# Side-chain replacements in a nanobody against a DUF1499 protein

The target was a bacterial DUF1499 domain-containing protein.

Target sequence: MGLLDKFQTHVQTDDSHKNEALRTRYVAASPTAVLTWLSEQIQLAGQTVRRVDADRGEVAFTGDGWDALATVVQVDGGRTAVDFTLNREQMLGPDLGQIVNIYYEALQSKFPLRAIGNQSVER

Starting nanobody, numbered sequentially along its chain: QLQLVESGGGLVQAGGSLRLSCTASGSILMAGWFRQGPGKEREFVASIGPSGRRTYYVDSVKGRFTISRDNAKNTLYLQMNSLKSEDTAVYYCAASYLGSPGGKAHWGKGTRVTVSS

The two are predicted to dock like this:
Amino acid sequence: MGLLDKFQTHVQTDDSHKNEALRTRYVAASPTAVLTWLSEQIQLAGQTVRRVDADRGEVAFTGDGWDALATVVQVDGGRTAVDFTLNREQMLGPDLGQIVNIYYEALQSKFPLRAIGNQSVER
Amino acid sequence: QLQLVESGGGLVQAGGSLRLSCTASGSILMAGWFRQGPGKEREFVASIGPSGRRTYYVDSVKGRFTISRDNAKNTLYLQMNSLKSEDTAVYYCAASYLGSPGGKAHWGKGTRVTVSS
């Protein structure tokens, strides 16, 4: 079963993902601030924003041979959850998990990180 | 305002190398290199995350170009090896910083790279 993981054509982040690097990030910023910021980072990373839906907290975007949806949801007065779903049609292509990690690294550098998945990082 | 100044462009023969630098007036987060060839629209070349550990390249430069950064100097680099005539362009650095409204990228004025056959 693990032999084919390098050919994954679908990646989705969540709170309990077996890979800690793909667990949901929770940041101390409004959904609007994160959405606006993320749209700019996508373009700076050389990828194409296809749609921004502020009411749903969504950014749809594409790279070469793959597509993505980011979701940004306020979960309480102090935290906003940021998740990604990535898909590619071909088995050969960029590592979708590494693409997610570009954005999570940037997010954590921009906004105060509050949790990764179910694990709080407050002090 | 964040200011970005590119340097290192010049004339080089095909197969040669150049190293571009981009010095920022303050700390930068995500950053990248873009280029605009004669008669073409500006295109993405490479990007790098805030720590420098994660990079992404357009397919046409993979294996030939390396993006890197020195955060102590607020400087971004592009090492360009095995240059081809199609790499001829004005190269721009772009970056966001912590104070950028909405995360908007700031752009340098560009440095010209000419690759002769």

All structures were computer models, and all effects on binding were predicted from them rather than measured.

## The second and third binding loops

Trial 1 put asparagine in place of the nanobody's Arg53 and lysine in place of Gly103. Arg53 had formed a salt bridge with target Glu105, and Gly103 a backbone hydrogen bond with target Gln41. Against the target, the variant was predicted to perform far worse than its parent, the starting design. No reliable binding pose emerged, and either replacement could have been responsible.

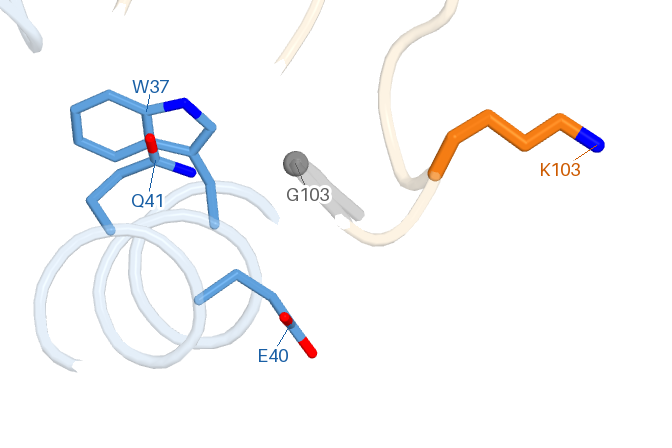
Lysine (orange) in place of Gly103 (gray), overlaid on the parent's pose beside target Trp37, Glu40 and Gln41 (blue). The close-ups each come from a single predicted structure, whose polar contacts are dashed; some don't hold up in repeat predictions, and the text doesn't count them.

Trial 2 put tryptophan in place of Ser100, which had only grazed target Lys110. Predicted affinity stood far below that of the parent. The variant could not be placed on the target with confidence, so poor accommodation of the bulky ring was only a possible explanation.

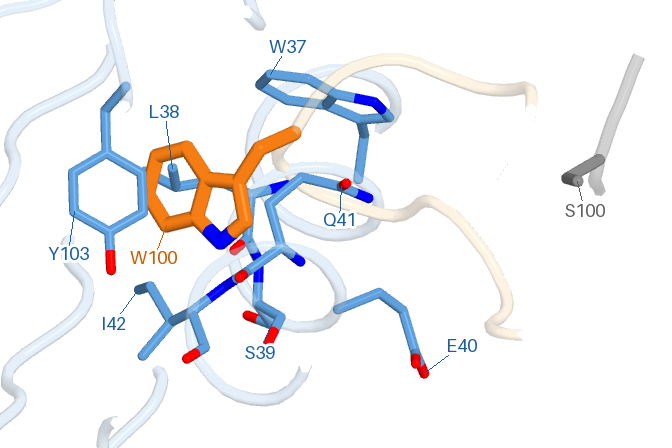
Tryptophan in place of Ser100, overlaid on the parent's pose with target Trp37, Glu40 and Gln41.

Trial 3 put serine in place of Arg54, which had hydrogen-bonded to target Gln98 and rested against target Asn101 and Ile102. Next to the parent, the variant was predicted to bind better, and it became the new parent. Ser54 touched only target Ile102, while nanobody Met30 gained a contact with target Tyr103. Arginine's hydrogen bond may not have repaid the cost of confining a flexible, charged side chain beside a hydrophobic residue.

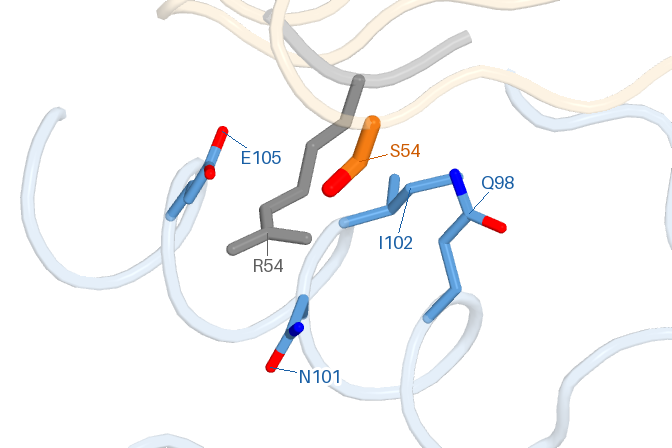
Serine in place of Arg54, with target Gln98, Asn101, Ile102 and Glu105.

Trial 4 put tyrosine in place of Ser54 and glutamate in place of Gly102. The serine had contacted target Ile102, and the glycine had brushed target Thr36, Trp37 and Glu40. For this variant, binding was expected to be stronger than the parent's, and both replacements were carried forward. Tyr54 lay against target Gln98, Asn101, Ile102 and Glu105, Glu102 met target Thr36, and nanobody Ser100 gained a backbone hydrogen bond to target Lys110. A broad, uncharged ring plausibly suited this partly polar helical surface, although the two contributions could not be separated.

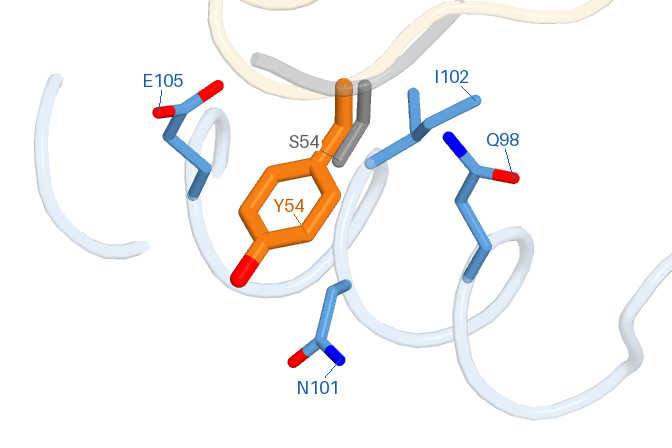
Tyrosine in place of Ser54, with target Gln98, Asn101, Ile102 and Glu105.

## Around target Gln41, Leu44 and Ile102

Trial 5 put valine in place of Ala95 and lysine in place of Ser96. Ala95 had lightly touched target Leu44, and Ser96 had hydrogen-bonded to target Gln41. Against the target, the modelled variant performed far worse than the parent. It yielded no dependable pose. A long lysine might have failed to reproduce serine's short-range bond, or the branched valine might have disturbed the base of the loop.

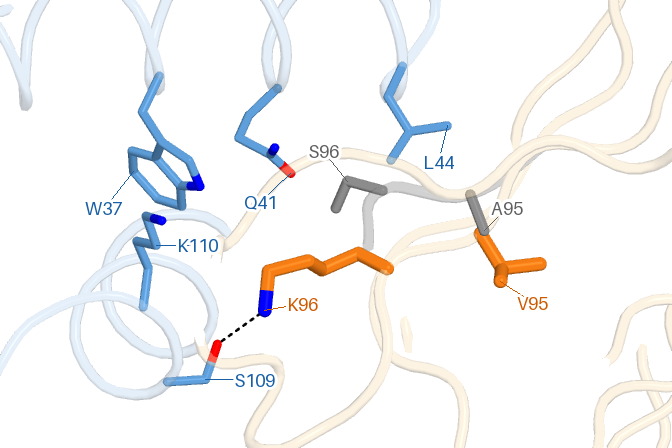
Lysine in place of Ser96 and valine in place of Ala95, with target Trp37, Gln41 and Leu44.

Trial 6 put arginine in place of Tyr54 and leucine in place of Gly103. The tyrosine had covered target Gln98, Asn101, Ile102 and Glu105, while the glycine backbone had bonded to target Gln41. Computed affinity stood far below that of the parent. The pose was too uncertain to assign contacts. Arginine had already ranked below serine at position 54, but the leucine could also have contributed.

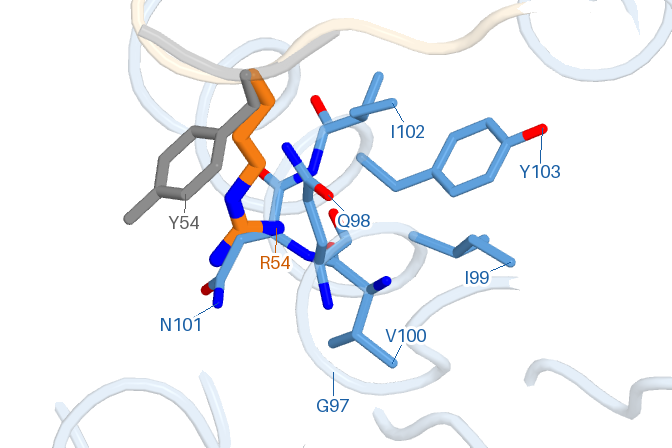
Arginine in place of Tyr54, overlaid on the parent's pose with target Gln98, Asn101 and Ile102.

Trial 7 put serine in place of Arg53 and lysine in place of Gly103. In this parent, Arg53 only skimmed target Glu105, while Gly103 still bonded to target Gln41. Next to the parent, the variant was predicted to bind far worse. Ser53 made no stable contact, and Lys103 leaned on target Thr36 without the backbone bond. Nanobody Ala105 gained contacts with target Glu40 and Leu44, but Met30 lost target Gln41 and Tyr103, and Tyr54 lost target Glu105. These scattered changes suggested that the nanobody had shifted on the target.

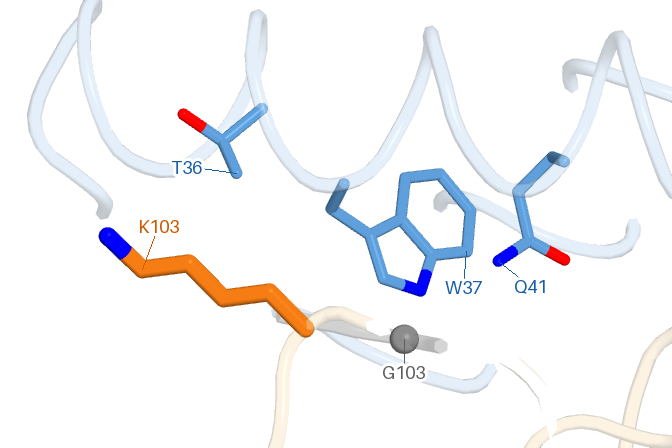
Lysine in place of Gly103, with target Thr36, Trp37 and Gln41.

Trial 8 put arginine in place of Ser47 and valine in place of Ala105. Both had made marginal contacts, the serine with target Ala45 and Ile102 and the alanine with target Glu40 and Leu44. For this variant, binding was expected to be much weaker than the parent's. The larger side chains pressed against those same partners, but nanobody Met30 parted from target Gln41, and nanobody Tyr56 lost its hydrogen bond to target Trp66. Added bulk may have propped the surfaces apart.

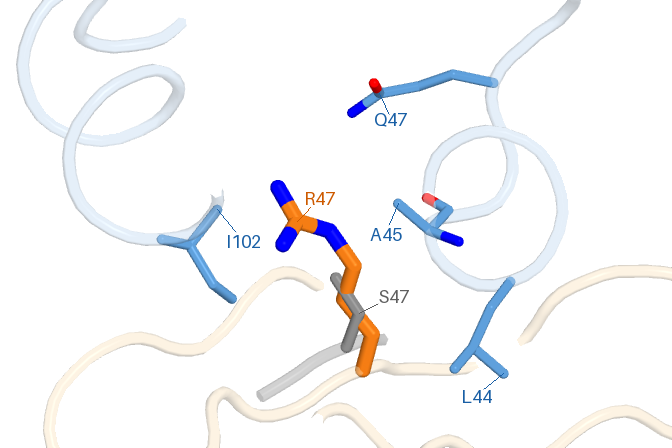
Arginine in place of Ser47, with target Leu44, Ala45, Gln47 and Ile102.

Trial 9 put asparagine in place of Gly103, whose backbone had bonded to target Gln41. Against the target, the variant was predicted to perform far worse than the parent. Asn103 rested on target Trp37, and the bond disappeared. Nanobody Leu98 also lost its backbone bond to target Lys110, and Glu102 left target Thr36. Glycine probably allowed a close approach or backbone shape that larger residues could not, which would also fit the trials with lysine and leucine here.

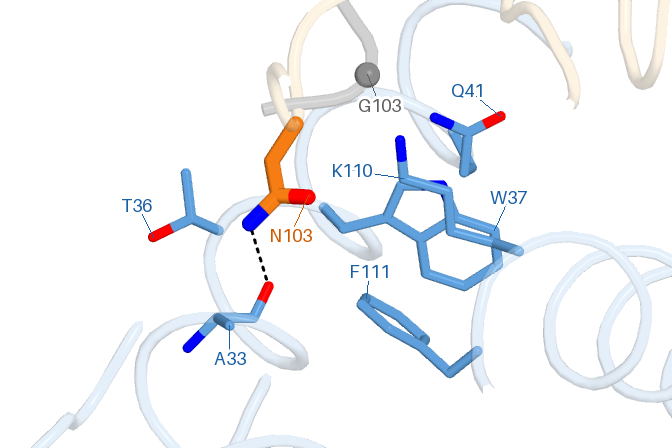
Asparagine in place of Gly103, with target Thr36, Trp37, Gln41 and Lys110.

## Along the target helix from Asn101 to Lys110

Trial 10 put glycine in place of Pro50 and histidine in place of Tyr54. Proline had lain against target Glu105, Ala106 and Ser109, and tyrosine against target Gln98, Asn101, Ile102 and Glu105. Predicted affinity fell far below that of the parent. Gly50 formed a backbone hydrogen bond to target Glu105, and nanobody Arg53 regained its salt bridge there, but His54 reached only target Asn101 and Ile102. Nanobody Leu29 and Met30 lost target Lys110 and Gln41, respectively. The polar gains apparently did not offset the lost packing.

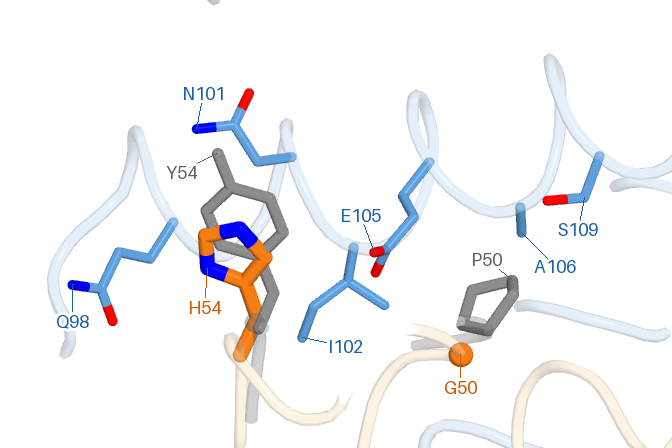
Histidine in place of Tyr54 and glycine in place of Pro50, with target Asn101, Ile102, Glu105 and Ala106.

Trial 11 put tyrosine in place of Ser100, which had made a backbone hydrogen bond to target Lys110. Next to the parent, the variant was predicted to bind worse. Tyr100 kept that bond, so the contacts did not explain the decline. Together with the earlier tryptophan, the result suggested that large aromatic residues were unwelcome here.

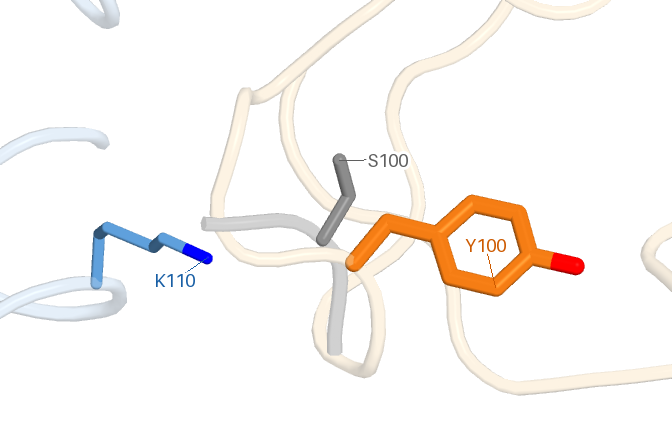
Tyrosine in place of Ser100, with target Lys110.

Trial 12 put phenylalanine in place of Gly49 and alanine in place of Gly52. Each glycine had scarcely reached target Glu105. For this variant, binding was expected to be far weaker than the parent's. Phe49 settled against target Ala45 and Ile102, while Ala52 found no lasting partner. Nanobody Ala105 gained contacts with target Glu40 and Leu44, but Met30 lost target Ile102 and Tyr103, and Pro50 lost target Glu105. The new ring may have competed for space that Met30 already used.

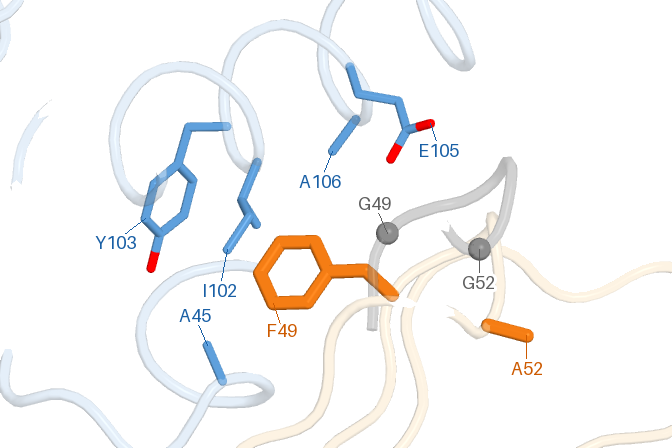
Phenylalanine in place of Gly49 and alanine in place of Gly52, with target Ala45, Ile102, Tyr103 and Glu105.

## The hydrophobic patch and its rim

Trial 13 put isoleucine in place of Met30, which had contacted Gln41, Leu44 and Ala45 on one target helix and Ile102 and Tyr103 on another. Against the target, the variant was predicted to perform better than the parent, and it became the new parent. Ile30 kept all those partners and added target Ala106, while nanobody Ala105 gained packing against target Leu44. The branched, less flexible side chain probably fitted this largely hydrophobic patch more snugly.

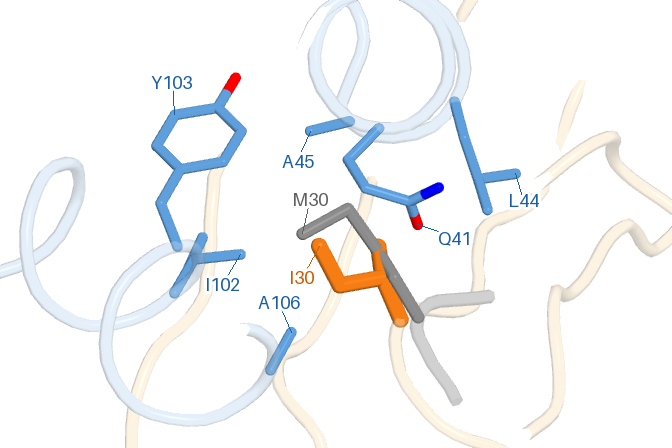
Isoleucine in place of Met30, with target Gln41, Leu44, Ala45, Ile102, Tyr103 and Ala106.

Trial 14 put leucine in place of Pro50, which in this parent touched target Glu105 and Ala106. Predicted affinity stood about level with that of the parent, and proline was retained. Leu50 exchanged the packing for a backbone hydrogen bond to target Glu105, perhaps a roughly even trade.

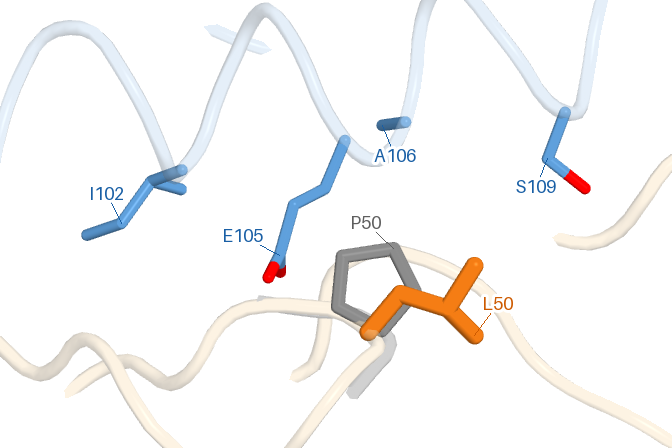
Leucine in place of Pro50, with target Ile102, Glu105, Ala106 and Ser109.

Trial 15 put phenylalanine in place of Ile30 and asparagine in place of Ser96. Ile30 had spanned the hydrophobic patch, and Ser96 had hydrogen-bonded to target Gln41. Next to the parent, the variant was predicted to bind much worse. Phe30 kept every partner except target Tyr103, while Asn96 only brushed target Trp37, Gln41 and Leu44. Nanobody Ser47 lost its bond to the backbone of target Ala45, and Tyr56 no longer rested on target Trp66 and Pro94. Either enlargement could have disrupted a close fit.

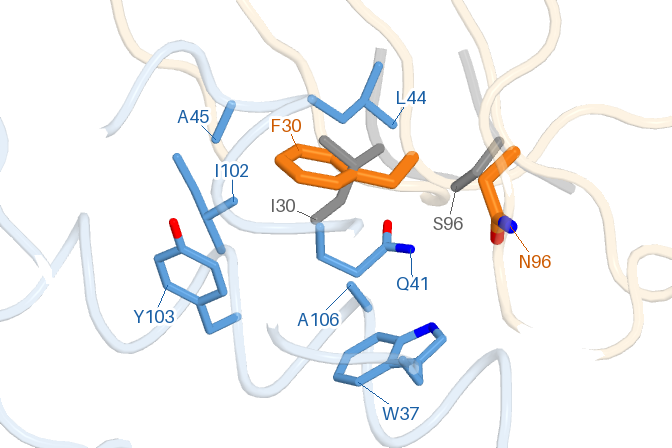
Phenylalanine in place of Ile30 and asparagine in place of Ser96, with target Trp37, Gln41, Leu44 and Tyr103.

Trial 16 put asparagine in place of Thr55, whose backbone had hydrogen-bonded to target Gln98. For this variant, binding was expected to be on par with the parent's, and threonine stayed. Asn55 made only glancing contact with target Gln98 and Ile102, suggesting that the bond had contributed little.

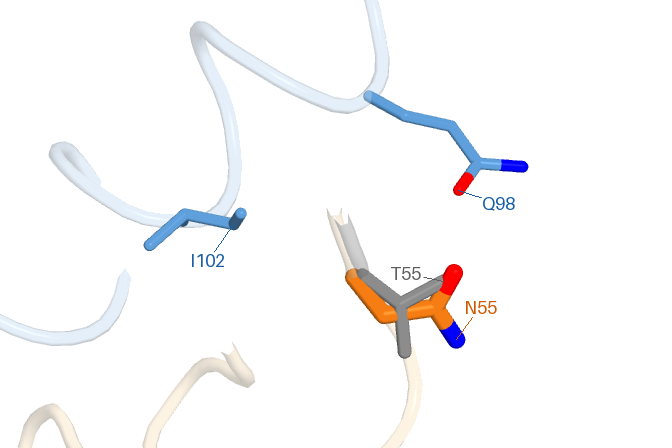
Asparagine in place of Thr55, with target Gln98 and Ile102.

## The interface as a whole

The best design came from trial 13 and was predicted to bind far better than the start. It carried isoleucine in place of Met30, tyrosine in place of Arg54 and glutamate in place of Gly102, and its interface was modelled with confidence.

Final nanobody: QLQLVESGGGLVQAGGSLRLSCTASGSILIAGWFRQGPGKEREFVASIGPSGRYTYYVDSVKGRFTISRDNAKNTLYLQMNSLKSEDTAVYYCAASYLGSPEGKAHWGKGTRVTVSS

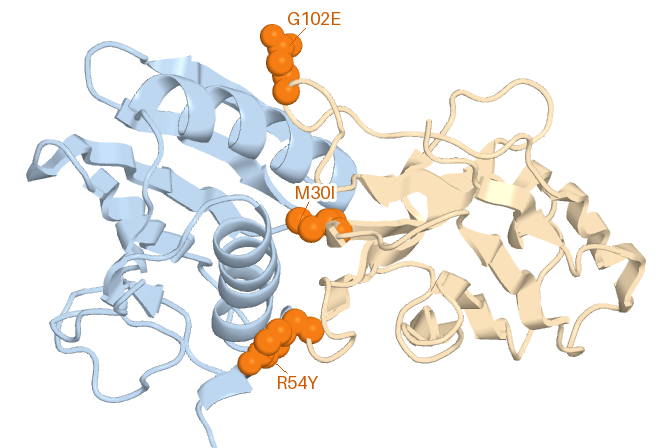
The final complex, with the target in pale blue, the nanobody in pale orange and the side chains that differ from the start as orange spheres.

The predictions favored a nanobody that bridged two target helices, with a medium-sized, branched hydrophobic residue at position 30 against target Leu44, Ala45, Ile102, Tyr103 and Ala106. At position 54 they favored serine over arginine, and tyrosine further still, although tyrosine's gain was seen only together with nanobody Glu102.

Around this core, they favored keeping nanobody Gly103 and probably Ser96, both bonded to target Gln41. The best design also held target Glu105 through Ser51 and Arg53, target Trp66 through Tyr56, target Lys110 through Leu98 and target Glu40 through Lys104, though none of these was tested alone. Position 50 tolerated leucine, and position 55 tolerated asparagine.

The predictions disfavored added side chains at nanobody position 103 and large aromatic rings at position 100. Paired replacements also argued against extra bulk at positions 30, 47, 49 and 96, since larger residues often came at the expense of contacts elsewhere.